The binder, a nanobody, covers a largely helical surface on the EH domain-containing Zorya protein ZorC from Petrachloros mirabilis, where small hydrophobic side chains lie among acidic ones. All structures and changes in binding described here come from computation, and none is confirmed by measurement.

Target sequence: MQAKDIEPELKRLIAEATPVEPGLAGRLDEMRRWIKAKKPGQLMSKRHVMDFLVELYVDAKVWLDLKALEPEARQACVDQMTPAEQYWYTELFPRWFNEPDPKLSIWKQKLMAGESDQEDKGLIDNLCNCIDERQGSSWACYILDLSMATDLIASGILKTPLCVQLTTLSNPLSVDKKARWELTLRYWKIQRALFVSFNPTRDRSVLENRILQESDHLPASCYTEIEI

Starting nanobody: DVQLVESGGGLVHPGGSLRLSCAASGRTSSIRLMGWFRQAPGKDREFVAAIGWDDDKTYYADSVQGRFTISRDNDKNSVYLQMNSLKPEDTAVYYCAALASPRFSRREVGLLYWGRGTQVTVSS

Folding the sequences together gives this model.
Amino acid sequence: MQAKDIEPELKRLIAEATPVEPGLAGRLDEMRRWIKAKKPGQLMSKRHVMDFLVELYVDAKVWLDLKALEPEARQACVDQMTPAEQYWYTELFPRWFNEPDPKLSIWKQKLMAGESDQEDKGLIDNLCNCIDERQGSSWACYILDLSMATDLIASGILKTPLCVQLTTLSNPLSVDKKARWELTLRYWKIQRALFVSFNPTRDRSVLENRILQESDHLPASCYTEIEI
Amino acid sequence: DVQLVESGGGLVHPGGSLRLSCAASGRTSSIRLMGWFRQAPGKDREFVAAIGWDDDKTYYADSVQGRFTISRDNDKNSVYLQMNSLKPEDTAVYYCAALASPRFSRREVGLLYWGRGTQVTVSS
Repeated sequence: MQAKDIEPELKRLIAEATPVEPGLAGRLDEMRRWIKAKKPGQLMSKRHVMDFLVELYVDAKVWLDLKALEPEARQACVDQMTPAEQYWYTELFPRWFNEPDPKLSIWKQKLMAGESDQEDKGLIDNLCNCIDERQGSSWACYILDLSMATDLIASGILKTPLCVQLTTLSNPLSVDKKARWELTLRYWKIQRALFVSFNPTRDRSVLENRILQESDHLPASCYTEIEI
Repeated sequence: DVQLVESGGGLVHPGGSLRLSCAASGRTSSIRLMGWFRQAPGKDREFVAAIGWDDDKTYYADSVQGRFTISRDNDKNSVYLQMNSLKPEDTAVYYCAALASPRFSRREVGLLYWGRGTQVTVSS
């Protein structure tokens, strides 16, 4: 999908969503209006904006396809999703498009400025791959990062999703940072979450093991922080 | 990015049997679920059966439970619908469907892809 296609494709999705999911239509229209004043060449130079818009397009299309199915067929599709995907599509993504997003104006500016909004993109991608290889599940996306203080959703053997935020030890969790993290999680009604301060000189397998262990064992309504 | 081609439809007497086939091509490694829907003239498309690509978990609509069997062949990227004890109310266009991930998505979650359909007619 190219920059010139984004606004027309959003228009098509808005039309599809309007009769069945007005909240999604409204959020998509907000994004369409945000980019409408931009020239396609300007958007092409904004890689993070383009990546987000493609991601949102896919998520919206998946949601609308599921919404159109009979309950039995929808359940068959959901059953074949991973636990992390199920949590995103059935809980967090619908919350995002049905509730005001207090961080929206801020992260729009960050994306247009080309700022990285993940602590370590390579580390997150590697972690997700390793979790998936160990028969866990993982999910990461721009909305989780920008709006929900979450670098990834993870699950292990017990298939219970955990929202994980990761930082390096050069960026430890301050009292103010902890308060903002917890406030964001409560706003989005995220029940289980883990904040990890990770020393990047440590073996990454220690990080993987700990996240999977916590995903299986953290209590149902618990925010916790660890240092590795 | 996934293409689906149905075959095996036709005309059969009540009580008869048919076997539908659906072959998938293109980005088949992203398939998570394949199944069948049907649409009779003037009616909404309805779910018939589905099978999970990795776990072989099967799903059936109540109206076909016990009469239809879904199966798959990973080597041929195909699913089959064995339809026994056919009734006139089974008359419909049968559509193959797949839950598969699009090529341009960084995180691979499935979209629904549809075949063109094959006609099944059950009449005397």

Numbering runs sequentially along each chain and follows no antibody scheme. Every substitution is in the binder. Each candidate is built on the running best, initially the starting nanobody, and compared with it.

## Candidate 1: R32T, Y59M, R107K

Binder R32 in CDR1 forms a salt bridge with target E85. Y59 in CDR2 rests on target A76 and D79 and hydrogen-bonds to D79 and Q80, while R107 in CDR3 has no stable contact. Introduced into the binder, R32T, Y59M and R107K give a predicted affinity that is severely compromised. No reliable pose emerges, so the new contacts are unknown. Removing two polar anchors together may be the cause.

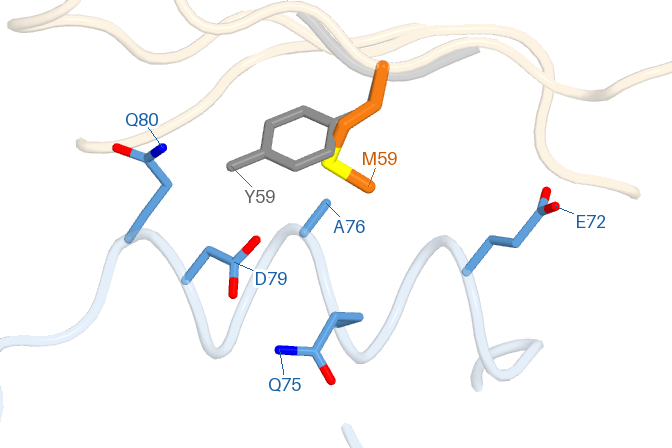
Y59M, laid onto the earlier design's pose near target A76, D79 and Q80, with the old side chain gray, the new one orange and target residues blue. These views use one predicted model apiece and draw its polar contacts as dashes; only those that persist from model to model count as bonds in the text.

## Candidate 2: E108D

Binder E108 in CDR3 makes no lasting contact with the target. For E108D, predicted binding is steady. The shorter aspartate keeps the charge and also finds no partner, which probably explains the indifference.

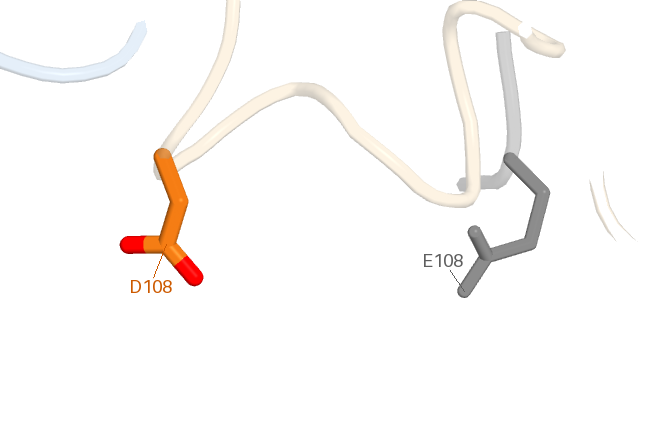
E108D, with the old binder laid onto the new pose and no target residue close enough to draw.

## Candidate 3: L99Y

Binder L99 in CDR3 sits against target C77. After L99Y, the binder is predicted to hold on to the target more tightly than the running best does. Tyrosine keeps that contact, and its broad ring may cover the nonpolar spot better. Elsewhere, binder R107 now lies against target E55 and forms a salt bridge with target D59, while binder Y59 loses its hydrogen bond to target Q80. This becomes the running best.

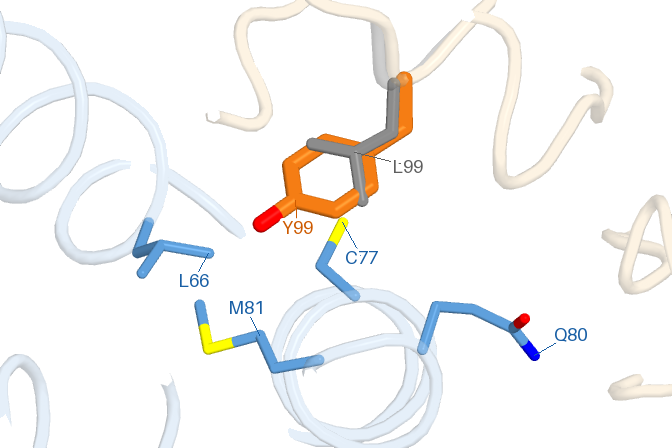
L99Y among target L66, C77, Q80 and M81.

## Candidate 4: P102V, S105G, L111K

In CDR3, binder P102 has no stable contact, S105 touches target V58, and L111 lies on target K61 and V62. What P102V, S105G and L111K produce in the model is tighter binding. None of the new residues keeps a contact with the target, but binder F104 gains contacts with target V54 and E55. Replacing proline and adding glycine may let the loop settle differently, though no single substitution can be credited. All three are carried forward.

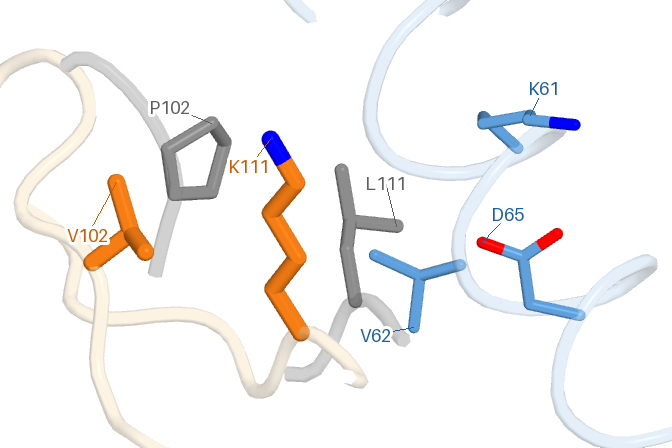
L111K and P102V, with target K61, V62 and D65.

## Candidate 5: R32G, R106K, R107N

Binder R32 pairs with target E85. R106 in CDR3 bridges to target D125, near the like-charged K121, and R107 bridges to target D59 while touching E55 and W139. Together, R32G, R106K and R107N are likely a setback for binding.

G32 only grazes target Q80. K106 keeps its salt bridge and adds target A140, while N107 retains target W139 and hydrogen-bonds to the A140 backbone. Two salt bridges disappear, as does binder D55's hydrogen bond to target Q80, and this candidate cannot show which loss matters.

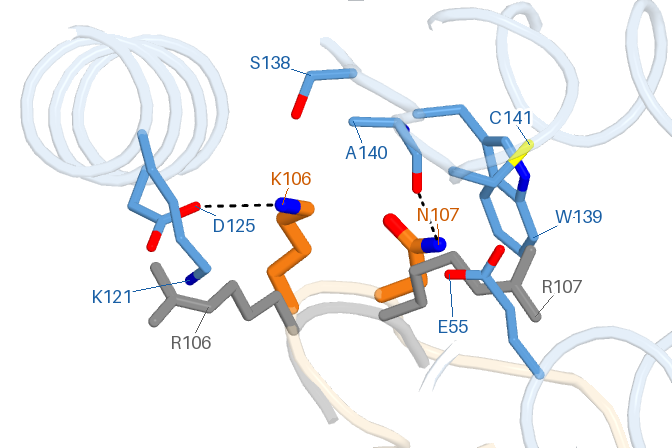
R107N and R106K near target E55, K121, D125, W139 and A140.

## Candidate 6: K57R, F104A, E108Y

Binder K57 in CDR2 pairs with target D79, F104 covers target V54, E55 and V58, and E108 brushes target E85 and W139. With K57R, F104A and E108Y, the binder is expected to bind just as tightly. R57 preserves the salt bridge and leans on D79, A104 reaches only V58, and Y108 stays peripheral. Keeping the charge at 57 may be sufficient. The running best stands.

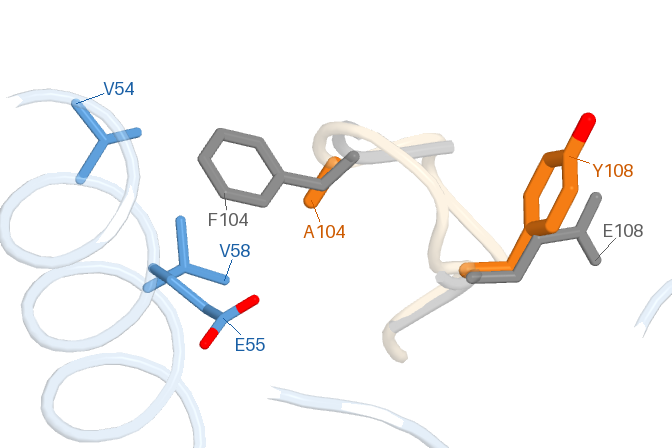
F104A and E108Y, with target V54, E55 and V58.

## Candidate 7: Y59I

Binder Y59 lies on target A76 and D79 and hydrogen-bonds to the latter. Introduced into the binder, Y59I gives a computed affinity that is conserved. Isoleucine touches only A76, and binder F104 slips off target V54 and E55. The tyrosine's hydrogen bond therefore seems dispensable here, but Y59 stays.

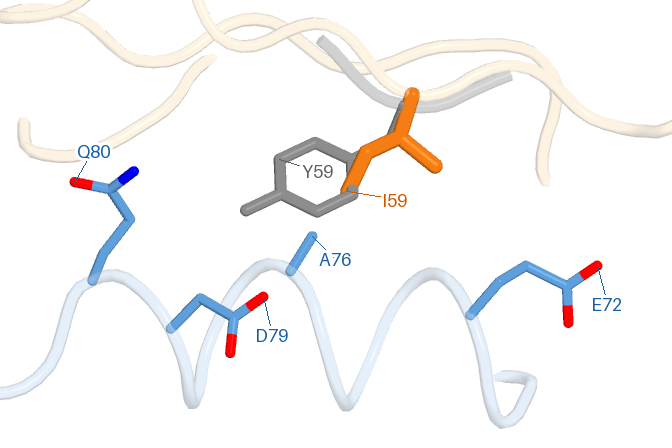
Y59I beside target E72, A76, D79 and Q80.

## Candidate 8: Y99F, R103P, F104V

Binder Y99 rests on target C77, R103 in CDR3 grazes target N129, and F104 spans target V54, E55 and V58. For Y99F, R103P and F104V, modelled binding is steady. F99 keeps C77, P103 has no stable partner, V104 retains only V58, and binder L112 picks up target D65. This suggests that the ring at 99 matters more than its hydroxyl. None is kept.

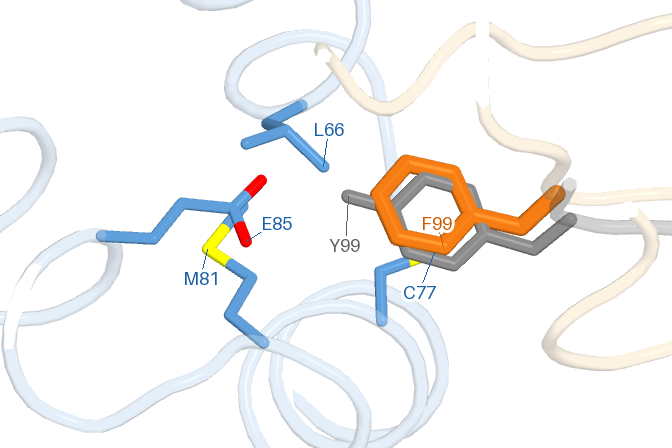
Y99F with target L66, C77, M81 and E85.

## Candidate 9: F104L

The ring of binder F104 contacts target V54, E55 and V58. After F104L, the binder is predicted to hold on about as tightly as the running best does. Leucine meets only V58, so the ring's wider reach apparently adds little.

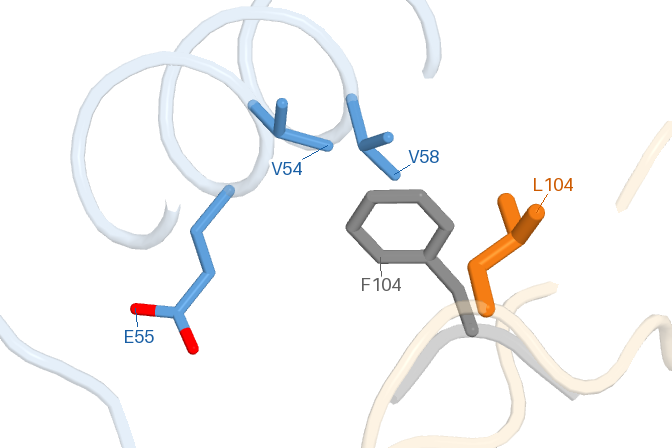
F104L next to target V54, E55 and V58.

## Candidate 10: F104V, E108D, V109P

In CDR3, binder F104 covers target V54, E55 and V58, E108 skims target E85 and W139, and V109 sits on target V58 and V62. What F104V, E108D and V109P produce is unaltered predicted binding. V104 keeps V58, D108 remains marginal, and P109 moves onto W139. One hydrophobic contact may stand in for another, and the running best is unchanged.

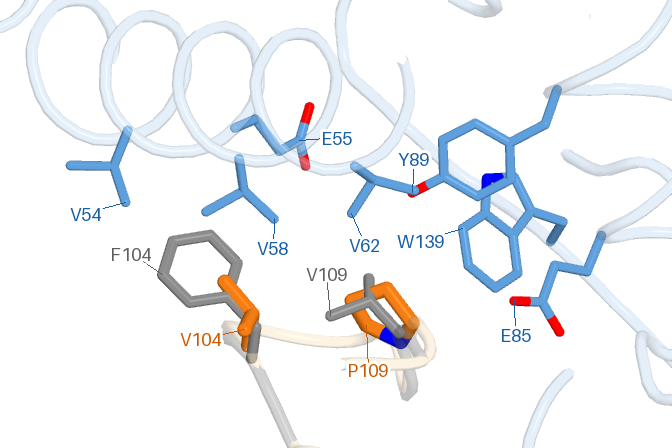
V109P and F104V near target V54, V58, V62 and W139.

## Candidate 11: R106I

Binder R106 lies against target D125 and forms a salt bridge with it, close to the positive target K121. R106I is likely a wash for binding. Isoleucine rests on target D125 and C128. Nonpolar contact and relief from charge repulsion may offset the lost bridge.

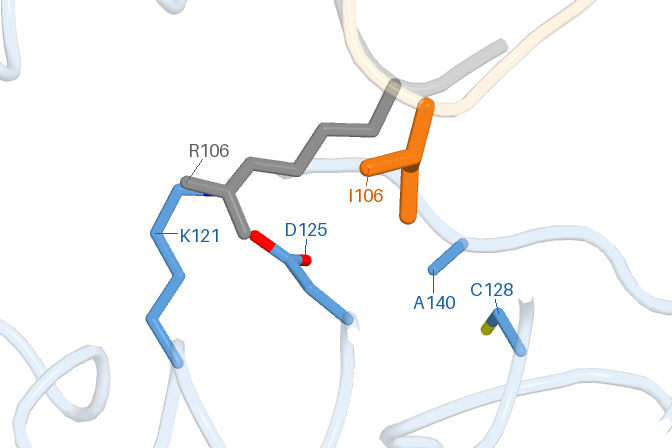
R106I among target K121, D125, C128 and A140.

## Candidate 12: D55Y

Binder D55 in CDR2 hydrogen-bonds to target Q80. With D55Y, the binder is expected to bind just as tightly. Tyrosine finds no lasting contact, although binder Y99 now touches Q80. The hydrogen bond is probably worth little, as is common where water can replace it.

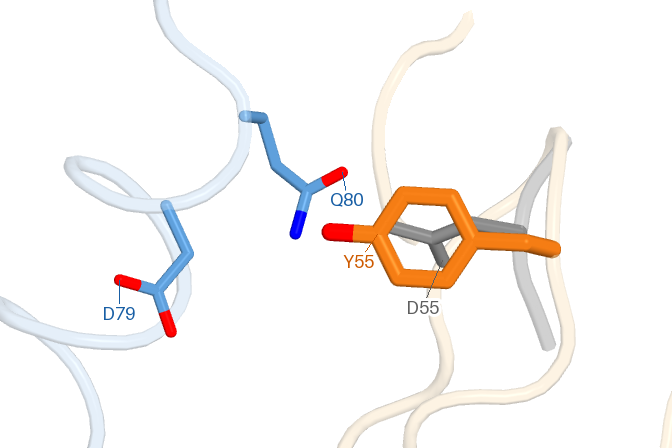
D55Y near target D79 and Q80.

## Candidate 13: R32Q, Y59V, R106H

Binder R32 pairs with target E85, Y59 engages target A76 and D79, and R106 pairs with target D125. Introduced into the binder, R32Q, Y59V and R106H give a predicted affinity that is badly compromised.

The pose shifts: Q32 grazes target P102, V59 lands on target R186 and Y187, and H106 has no stable partner. Binder L33, F37 and F47 lose target Q80, A73 and E72, respectively. Since positions 59 and 106 each tolerate an isoleucine alone, suspicion falls on R32Q or on the combined losses.

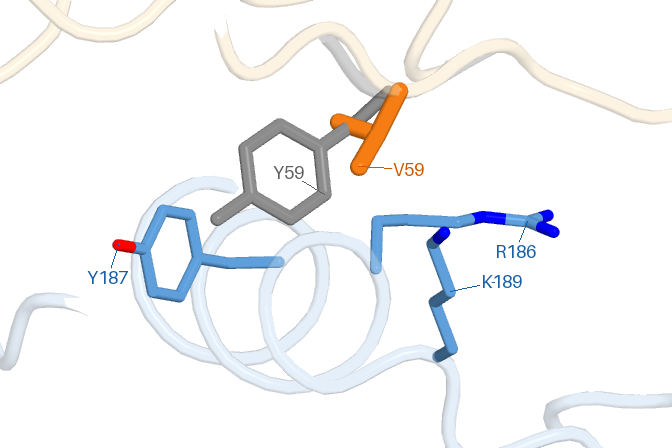
Y59V, with the old binder laid onto the new pose near target R186, Y187 and K189.

## Candidate 14: F104Y

Binder F104 lies across target V54, E55 and V58. For F104Y, computed binding is steady. Tyrosine contacts only V58, and its hydroxyl gains no hydrogen bond, so it seems to offer nothing extra.

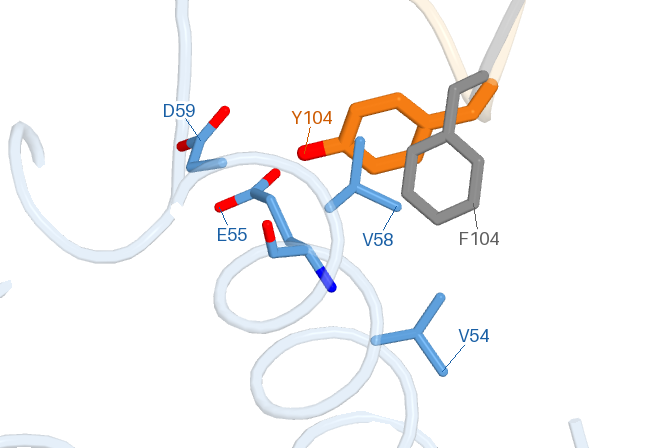
F104Y with target V54, E55, V58 and D59.

## Candidate 15: R32L, Y59R, L112N

Binder R32 bridges to target E85, Y59 contacts target A76 and D79, and L112 in CDR3 rests on target L69. After R32L, Y59R and L112N, the binder is predicted to hold on far more loosely than the running best does.

L32 lies on target Q80, R59 keeps A76 and bridges to D79, and N112 only skims target D65, L69 and C77. Binder R107 also gains a bridge to target E55. The new ion pairs apparently cannot make up for losses that include the E85 bridge and the hydrophobic contact at L69.

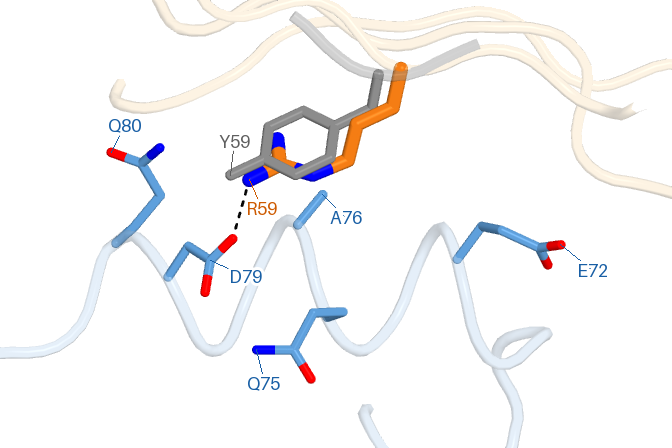
Y59R near target E72, A76, D79 and Q80.

## Candidate 16: D55W, F104S, E108F

Binder D55 hydrogen-bonds to target Q80, F104 covers target V54, E55 and V58, and E108 brushes target E85 and W139. What D55W, F104S and E108F produce in the model is unaltered binding. W55 also hydrogen-bonds to Q80, S104 scarcely reaches V58, and F108 stays peripheral. Even a small polar residue appears acceptable at 104.

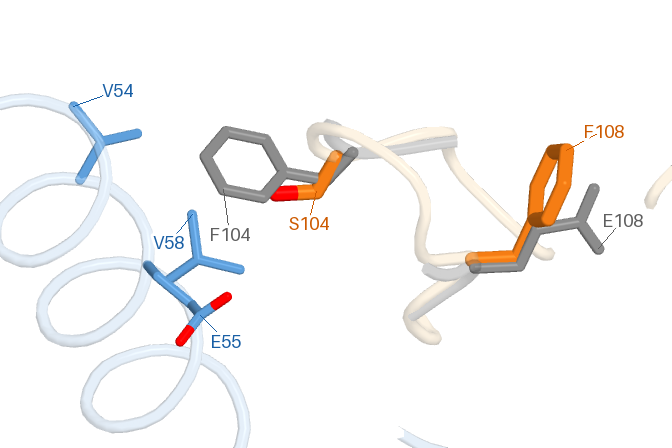
F104S and E108F, with target V54, E55 and V58.

## Candidate 17: R107Q

Binder R107 touches target E55 and W139 and forms a salt bridge with target D59. R107Q is likely a wash for binding. Glutamine keeps W139 and hydrogen-bonds to the backbone of target A140, which may compensate for the bridge. Asparagine makes the same contacts in candidate 5, pointing toward R32G as the likelier cause of that decline.

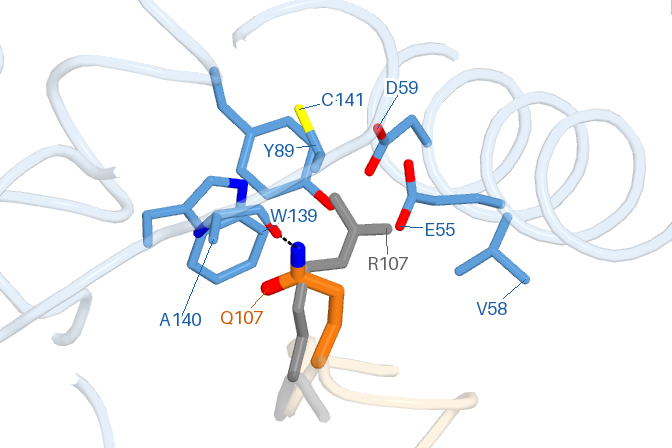
R107Q near target E55, D59, W139 and A140.

## What the target wants

The best design is candidate 4, which carries L99Y, P102V, S105G and L111K and is predicted to bind far better than the starting nanobody.

Final sequence: DVQLVESGGGLVHPGGSLRLSCAASGRTSSIRLMGWFRQAPGKDREFVAAIGWDDDKTYYADSVQGRFTISRDNDKNSVYLQMNSLKPEDTAVYYCAAYASVRFGRREVGKLYWGRGTQVTVSS

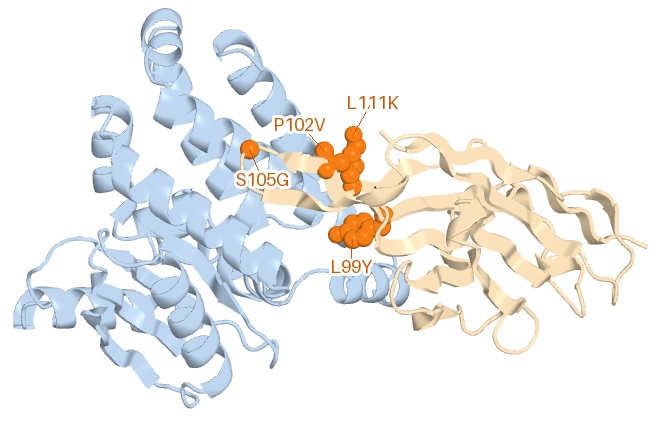
The whole final complex, with the target pale blue, the binder pale orange and side chains that differ from the start as orange spheres.

The predictions favor an aromatic ring at binder position 99 against target C77, together with the V102, G105 and K111 combination in CDR3. They also favor arginine at 32 facing target E85. Every candidate that replaces it fares worse, although it is never changed alone.

Binder L33 and framework F37 and F47 supply hydrophobic contact along target L69, A73, A76 and C77, and remain untested. A positive side chain at 57 suits target D79, and nonpolar residues at 109 and 112 suit the nearby hydrophobic surface, though neither feature is tested in isolation.

Binder positions 55, 104 and 108 accept varied side chains, and 59, 106 and 107 can each give up a hydrogen bond or salt bridge without a predicted cost. Extra bulk at 55 or 108 brings no evident gain. The clearest thing to avoid is replacing R32, especially along with Y59, since all three candidates that change both show a large drop in predicted binding.